The target is Hypoxic response protein 1, or possibly one domain of it.

Target sequence: MSAVREFMTTNAQCIEEDKTLQEAARLMRDMDCGSLPICGHDGKLTGFITDRDIVVKCLAEGKDAREVRASELATGKPYWVDADANVDEAVTMMEEHQVRRLPVISDHKLVGIISQGDIARNHYAEQRLGEMVEHISAKEHMSH

Starting antibody Fv, with VH and VL each numbered sequentially: VH: QVQLVQSGAEVKKPGESVKVSCKASGYTFTSYNMHWVRQAPGQGLEWMGWIIPFSDYTQYNEKFKGRVTITADKSTSTAYMELSSLRSEDTAVYYCARQANALNYWGQGTTVTVSS VL: DIQMTQSPSSLSASVGDRVTITCKASQNIGKYLAWYQQKPGKAPKLLISSASKLQSGVPSRFSGSGSGTDFTLTISSLQPEDFATYFCQQQGKTKWTFGQGTKVEIK

In silico complex, binder last:
Amino acid sequence: MSAVREFMTTNAQCIEEDKTLQEAARLMRDMDCGSLPICGHDGKLTGFITDRDIVVKCLAEGKDAREVRASELATGKPYWVDADANVDEAVTMMEEHQVRRLPVISDHKLVGIISQGDIARNHYAEQRLGEMVEHISAKEHMSH
Amino acid sequence: QVQLVQSGAEVKKPGESVKVSCKASGYTFTSYNMHWVRQAPGQGLEWMGWIIPFSDYTQYNEKFKGRVTITADKSTSTAYMELSSLRSEDTAVYYCARQANALNYWGQGTTVTVSS
Amino acid sequence: DIQMTQSPSSLSASVGDRVTITCKASQNIGKYLAWYQQKPGKAPKLLISSASKLQSGVPSRFSGSGSGTDFTLTISSLQPEDFATYFCQQQGKTKWTFGQGTKVEIK
Repeated sequence: MSAVREFMTTNAQCIEEDKTLQEAARLMRDMDCGSLPICGHDGKLTGFITDRDIVVKCLAEGKDAREVRASELATGKPYWVDADANVDEAVTMMEEHQVRRLPVISDHKLVGIISQGDIARNHYAEQRLGEMVEHISAKEHMSH
Repeated sequence: QVQLVQSGAEVKKPGESVKVSCKASGYTFTSYNMHWVRQAPGQGLEWMGWIIPFSDYTQYNEKFKGRVTITADKSTSTAYMELSSLRSEDTAVYYCARQANALNYWGQGTTVTVSS
Repeated sequence: DIQMTQSPSSLSASVGDRVTITCKASQNIGKYLAWYQQKPGKAPKLLISSASKLQSGVPSRFSGSGSGTDFTLTISSLQPEDFATYFCQQQGKTKWTFGQGTKVEIK
């Protein structure tokens, strides 16, 4: 019924796996976001990196962010949804992995980002989705 | 030192095509999306489309009905916008703009004049 | 498609005045709203992203507010160099669309 591409934003940018953590941090700052998809040269999603990863896995380890590559932190499986998947699949994945944003893939390439807020602000299934979004958001709502 | 330097002004006839270049420097070209925006004389800004230079994924404003093609050359850090089947109403200044969260750096603009 | 409607289309004000420009989105766009300043013959310059985040090098007399569908750009004390046209833009919900612009003239 409603595909992910109808809810996603195209304000998605990827950090190449061979770029440094300093470059990743600059992109996060410039995008005003705390996480980025990691992509290989062919556009394939290979991982996901957060500002927390940089703090915990680089700085706390005494490593130099100017020398550590994004690929060195791409050890976990990335979270993503297909652009033509039903938007309910994205909601399920956000709940399952406790994330508020997911990379959107089409033809093996990053094409967008879908967020909890994007889904909640649209008219689609607002009754049903409002209940699910409220459930996902309960923890962070109480913490803000 | 982020710079976007565009190609020079063009004078074209209806039915021809124009290809405008945008050479980027001072940043990692493949990490930031590139947009094309135009402005007709005395008018507002009109978004034409964008490209992810990393993957060559593009999205276009449907208004141009497949007349626009946006490309990127990673080896020269240069984006291109080609507009075909030109009409007099395509007379405008064409800008490239680098996306961070928003369009934070702009080229100087390229004037394209379409006249019979 | 998301339409962005600015008000007013033009205004005249004196140096020192507080100027307010509004932008209304046809759909909820959250905080994905940018403001640009454009002087004659020049490329636009980004002032504010994410509705309220002031860009580096932009004077603090500029501020942005709002979320959802209603957004405001405020110039707290207008200066002679603020003569320009101002555009809002929704940041990538769908097509990246601009408002029609607001021309600010200094009396």

Every structure and outcome here was computed, and no binding was ever measured.

## Round 1

The first edits were VH N33→L and VH F54→H. N33 had hydrogen-bonded to the target's A12 and Q13, while F54 lay against E16, C39 and G43.

The pair was predicted to be harmless, and the starting design remained the running best. L33 rested on target Q13 without the hydrogen bonds, and H54 sat against C14 and C39. Those bonds seemed dispensable, and a histidine ring apparently filled enough of the phenylalanine's space.

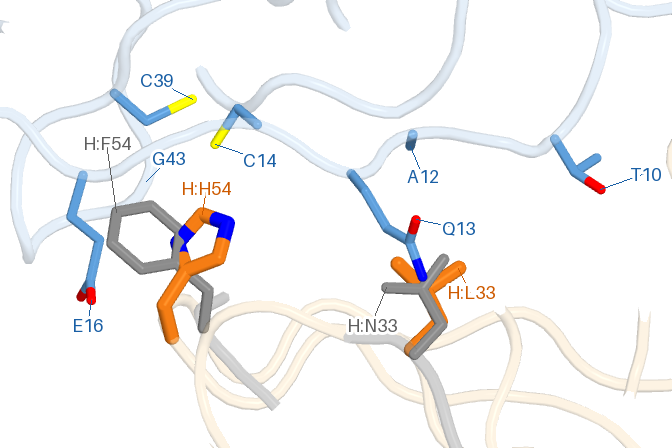
VH F54→H and N33→L near target A12, Q13, C14 and C39, with old side chains gray, new ones orange and target residues blue. The close-ups each come from a single predicted structure, whose polar contacts are dashed; a bond that most other predictions lack is treated as absent in the text.

## Round 2

VL G30→E replaced a glycine that grazed target R121, and VL K53→H replaced a lysine salt-bridged to target D32.

The design ranked far worse and could not be placed reliably on the target. Histidine, being shorter and mostly uncharged, would struggle to keep that salt bridge, though crowding at the former glycine was also possible.

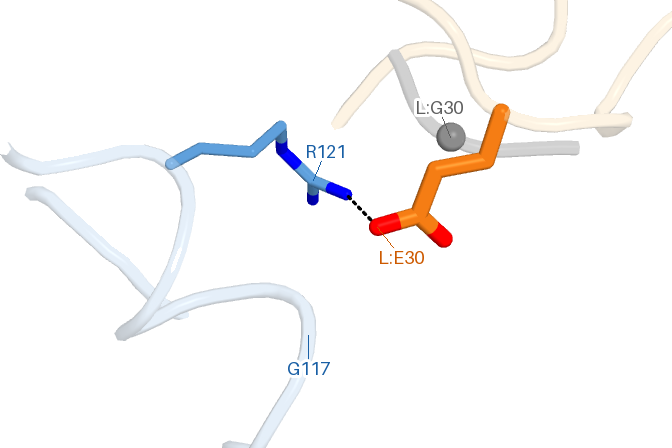
VL G30→E with target G117 and R121.

## Round 3

This round combined VH I52→L and VH S55→E. I52 had brushed the target's A12 and L110, and the S55 backbone hydrogen-bonded to K109.

The edits were predicted to be harmful, and the docking became uncertain. Glutamate might seem a natural partner for target K109, but a backbone bond needs no charge, and a longer side chain may have displaced the loop. The leucine could also have contributed.

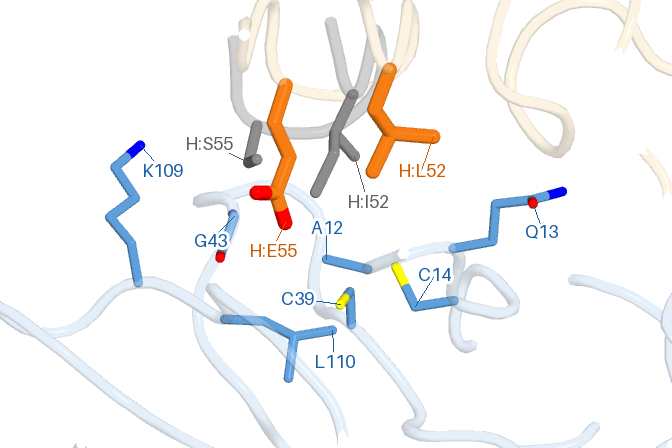
VH S55→E and I52→L near target A12, K109 and L110.

## Round 4

The edits were VH F54→S, VL G30→Y and VL W96→F. F54 covered target E16, C39 and G43, G30 skimmed R121, and W96 hydrogen-bonded to T10 while leaning on N11.

The modelled interaction got much weaker, with no dependable binding geometry. Serine offered little packing surface, tyrosine added bulk where there had been none, and phenylalanine had no donor for target T10. Any of these could have been responsible.

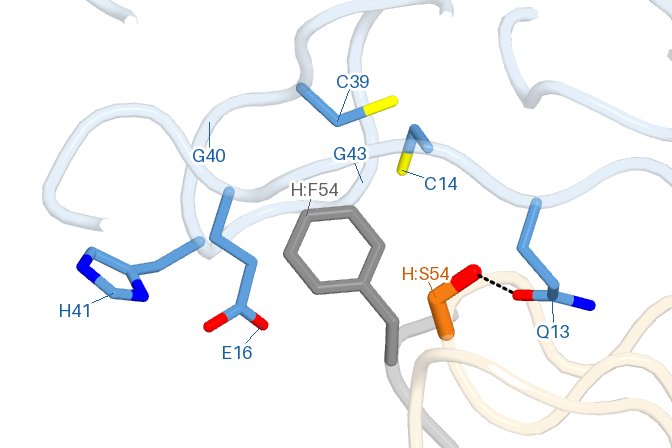
VH F54→S near target E16, C39 and G43.

## Round 5

VH T30→S changed a hydrogen-bond partner of target E16, and VL N28→L changed a residue resting on target R121.

The ranking hardly moved, so neither edit was kept. Both contacts survived. Serine supplied the same hydroxyl as threonine, and leucine could lie along the arginine much as asparagine had.

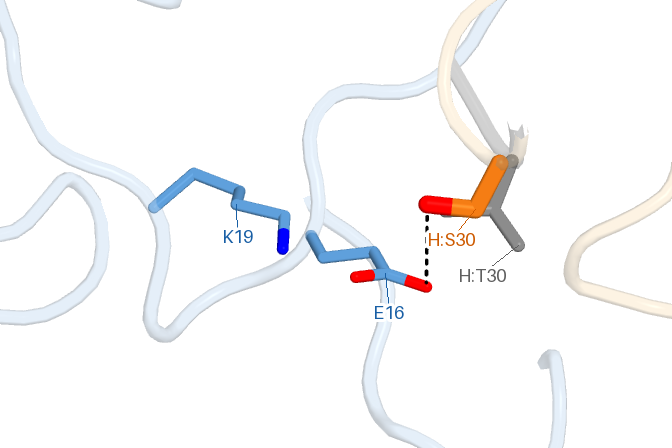
VH T30→S with target E16 and K19.

## Round 6

VH F54→G and VH S55→D altered neighbors in CDR-H2, the first contacting target E16, C39 and G43 and the second bonding through its backbone to K109.

This combination was predicted to be very harmful and yielded no trustworthy complex. Glycine removed the packing side chain and probably loosened the loop. An acid at VH 55 also echoed round 3, although neither round tested it alone.

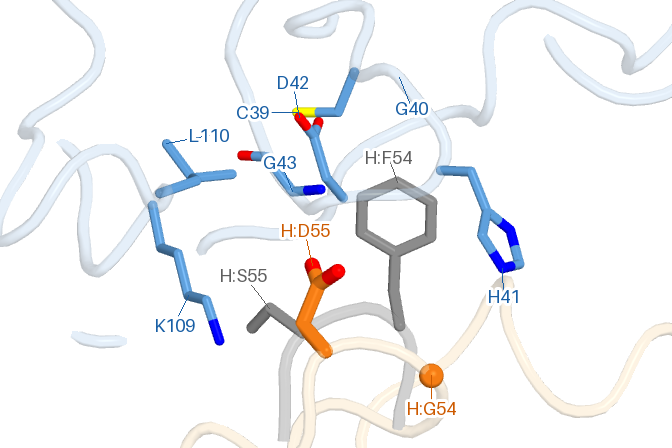
VH F54→G and S55→D laid onto the earlier design's pose, near target C39, D42, G43 and K109.

## Round 7

Next came VH T28→I and VH N101→S. T28 touched target K19 and hydrogen-bonded to E23. N101 lay on M31 and shared a main-chain hydrogen bond with D30.

The modelled interaction was essentially unchanged, and the edits were dropped. I28 traded the hydrogen bond for packing against target K19 and E23. S101 kept the old contacts and added a backbone bond to N11, suggesting that the asparagine side chain had contributed little.

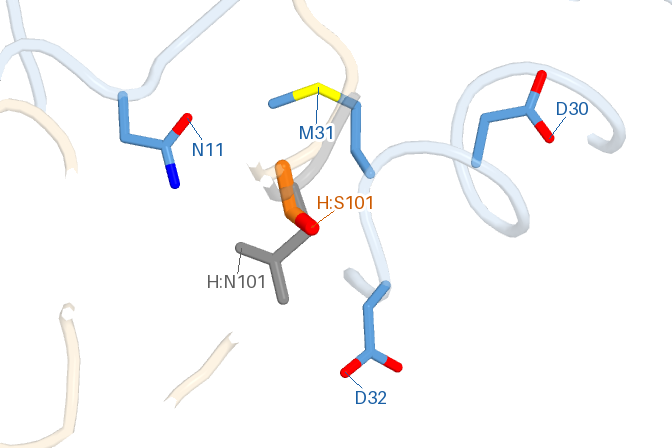
VH N101→S with target N11, D30, M31 and D32.

## Round 8

VH Y57→V shortened a residue lying on target V111. VH N101→L changed the one that met target M31 and the D30 backbone.

This design ranked better and became the running best. L101 retained the main-chain bond and spread across target M31 and D32, while V57 only grazed K109. VH S31 gained contact with L27, although hydrogen bonds from CDR-H3 to Q13 and from VL W96 to T10 disappeared. Leucine's nonpolar fit against methionine was a plausible cause, but the edits were not separated.

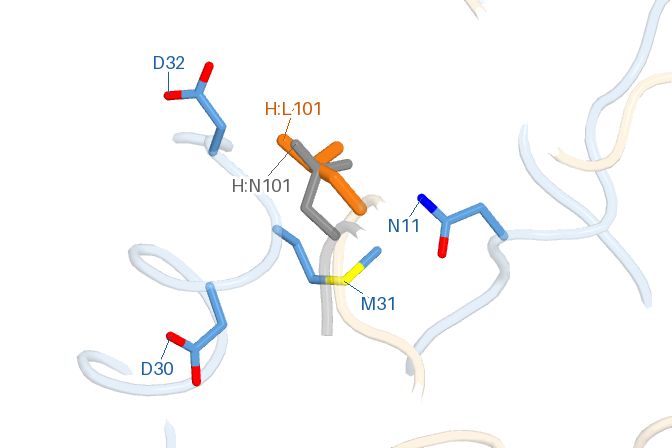
VH N101→L with target N11, D30, M31 and D32.

## Round 9

The edits were VH L101→Y, at the contact with target D30, M31 and D32, and VL Y32→L, at a tyrosine that touched T9 and hydrogen-bonded to D118.

The modelled interaction got weaker. Y101 preserved the leucine's contacts and added a backbone bond to target N11. However, VL L32 kept only T9, and VH S55 lost its bond to K109. Removing the hydroxyl that served D118 was a likely cost.

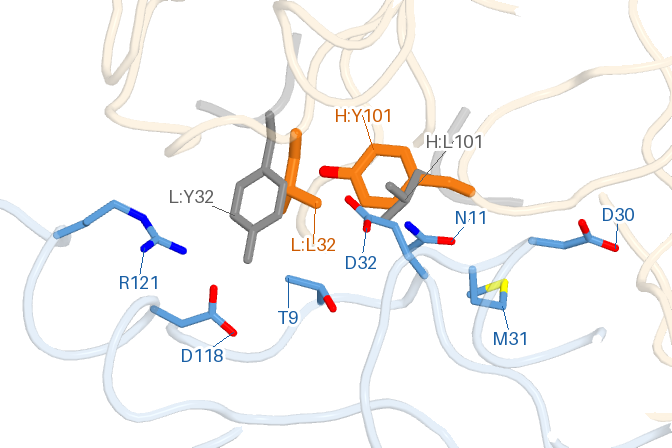
VH L101→Y and VL Y32→L near target T9, D30, M31 and D118.

## Round 10

VH T30→Y came with VH N33→V. T30 hydrogen-bonded to target E16, whereas N33 now made only glancing contact with T10, A12 and Q13.

The result ranked far worse, with no convincing placement on the target. Since leucine had been tolerated at VH 33, suspicion fell more on tyrosine, whose hydroxyl sits much farther out than that of threonine or serine. Valine's branching close to the backbone might also have mattered.

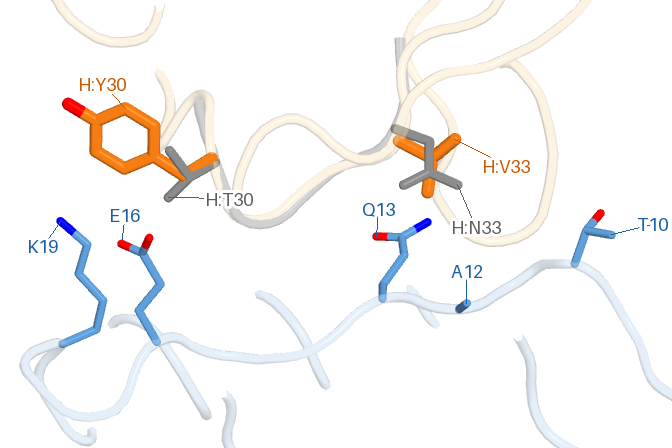
VH N33→V and T30→Y near target T10, A12, Q13 and E16.

## Round 11

This round made VH S31→D, VH F54→Q and VL G92→S. S31 rested on target L27, F54 on C14, E16 and C39, and G92 shared a main-chain bond with T10.

The modelled interaction weakened sharply, and the pose was unresolved. Aspartate put a charge beside a leucine, glutamine put a flexible polar group at a packing site, and serine may have strained the loop. Their effects could not be told apart.

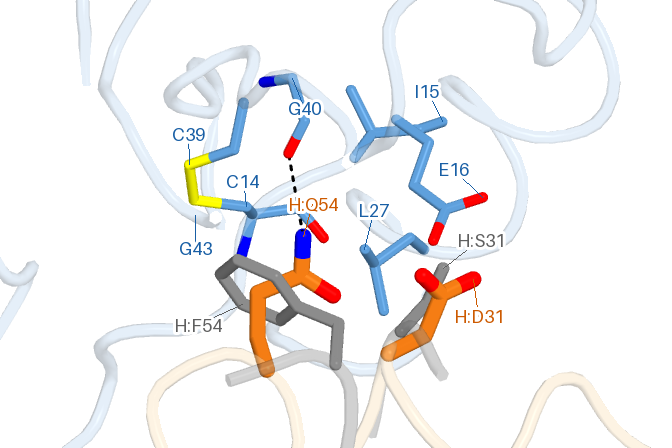
VH F54→Q and S31→D near target C14, E16, L27 and C39.

## Round 12

VH F54→L replaced the ring against target C14, E16 and C39. VL K93→R replaced a lysine loosely touching E6, F7, M8 and N122.

The pair was predicted to be helpful and was carried forward. L54 settled against target E16, H41 and G43, and framework VH K74 reached the H41 backbone. R93 hydrogen-bonded to the E6 backbone and, through its own backbone, to T10. Those gains may have outweighed its closeness to the like-charged R121 and the loss of VH L101's bond to D30.

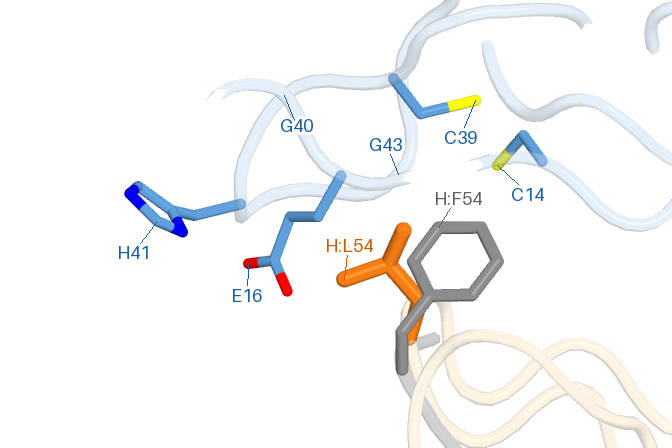
VH F54→L near target C14, E16, C39, H41 and G43.

## Round 13

VL N28→D and VL T94→R changed residues in faint contact with target R121 and T10, respectively.

They were predicted to be harmless but brought no gain, so the running best stood. D28 lay against target R121, and R94 formed a salt bridge with E6. Exposed charge pairs often add little, because water already satisfies both partners.

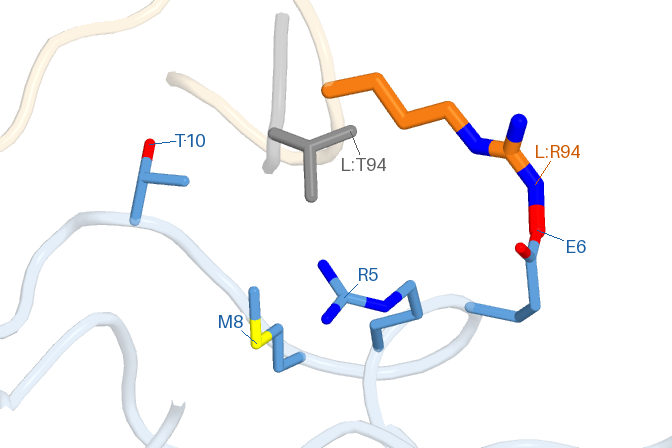
VL T94→R with target R5, E6, M8 and T10.

## Round 14

VH T28→K was paired with VL N28→D. T28 touched target K19 and hydrogen-bonded to E23, while N28 skimmed R121.

This ranked far worse. K28 made a salt bridge with target E23, and D28 still only skimmed R121, but VH S31 and S55 lost their packing on L27 and K109. Because D28 had just been tolerated, lysine was the likelier cause. Its charge near target K19 may have shifted VH in a way that neutral isoleucine had not.

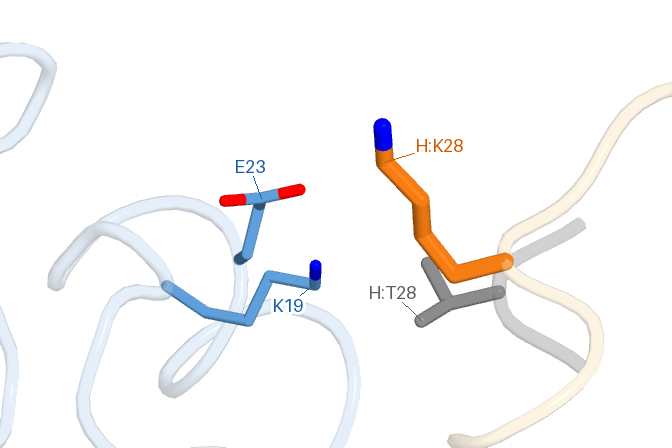
VH T28→K with target K19 and E23.

## Round 15

The edits were VH W50→E, VL K31→W and VL W96→Y. W50 lay on target T10, W96 again hydrogen-bonded to it, and K31 had no lasting target contact.

The modelled interaction got stronger, making this the running best. E50 and Y96 both hydrogen-bonded to target T10, and Y96 also reached the N11 backbone. VH N33 gained a bond to the T10 backbone, and VH I52 met V111. Smaller, more polar side chains probably suited this polar loop better than the tryptophans. W31 stayed off the target, so contacts revealed no role for it.

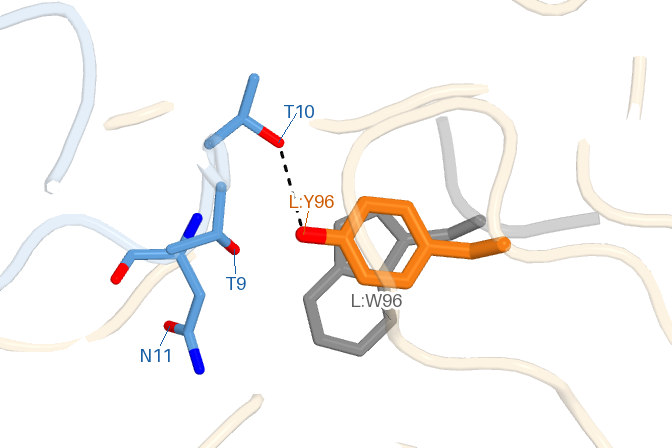
VL W96→Y with target T9, T10 and N11.

## Round 16

VH T30→I and VH Y32→F each removed a hydroxyl. T30 had hydrogen-bonded to target E16, and Y32 to D30 while also covering L27.

The edits were predicted to be strongly harmful. I30 still touched target E16, and F32 lay on L27 and M31, but both hydrogen bonds vanished, along with the salt bridge from VH R98 to D30. Packing apparently could not compensate the target's carboxylates for losing their polar partners.

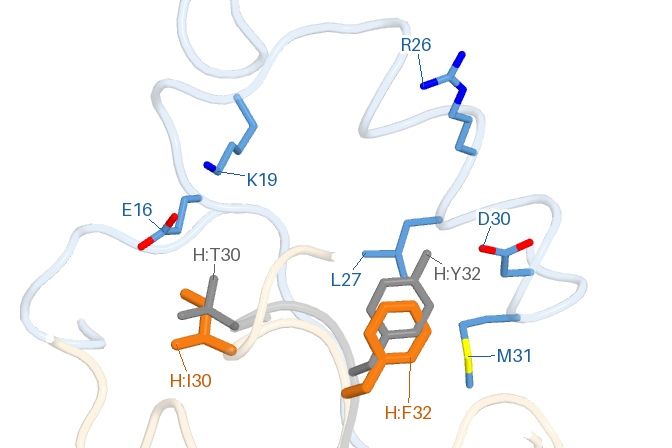
VH Y32→F and T30→I near target E16, L27, D30 and M31.

## What the predictions favored

The best design came from round 15 and ranked far better than the start, with a confidently modelled interface. It carried VH W50→E, F54→L, Y57→V and N101→L, plus VL K31→W, K93→R and W96→Y.

Final sequence: VH: QVQLVQSGAEVKKPGESVKVSCKASGYTFTSYNMHWVRQAPGQGLEWMGEIIPLSDVTQYNEKFKGRVTITADKSTSTAYMELSSLRSEDTAVYYCARQALALNYWGQGTTVTVSS VL: DIQMTQSPSSLSASVGDRVTITCKASQNIGWYLAWYQQKPGKAPKLLISSASKLQSGVPSRFSGSGSGTDFTLTISSLQPEDFATYFCQQQGRTKYTFGQGTKVEIK

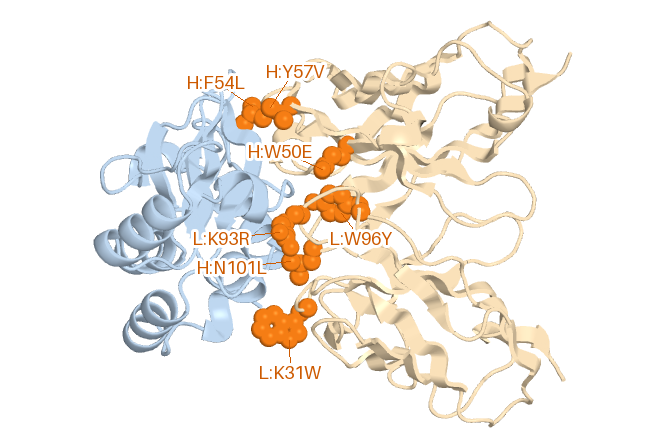
The whole final complex, with the target pale blue, the binder pale orange and side chains that differ from the start as orange spheres.

The predictions favored polar partners for target T10 and N11, supplied by VH N33, E50 and Q59 and VL Y96. They also favored hydroxyls facing the target's acids: threonine or serine at VH 30 for E16, VH Y32 for D30 (backed by VH R98), and VL Y32 for D118. Medium-sized nonpolar side chains suited the packing sites, with VH L54 by target C14 and C39, VH L101 on M31, and VH I52 and V57 on V111.

Features to avoid, judging from combined edits, were small or flexible polar residues at VH 54, acids at VH 31 or 55, lysine at VH 28, anything larger than glycine at VL 30, and loss of those hydroxyls. New salt bridges at the rim brought no predicted gain.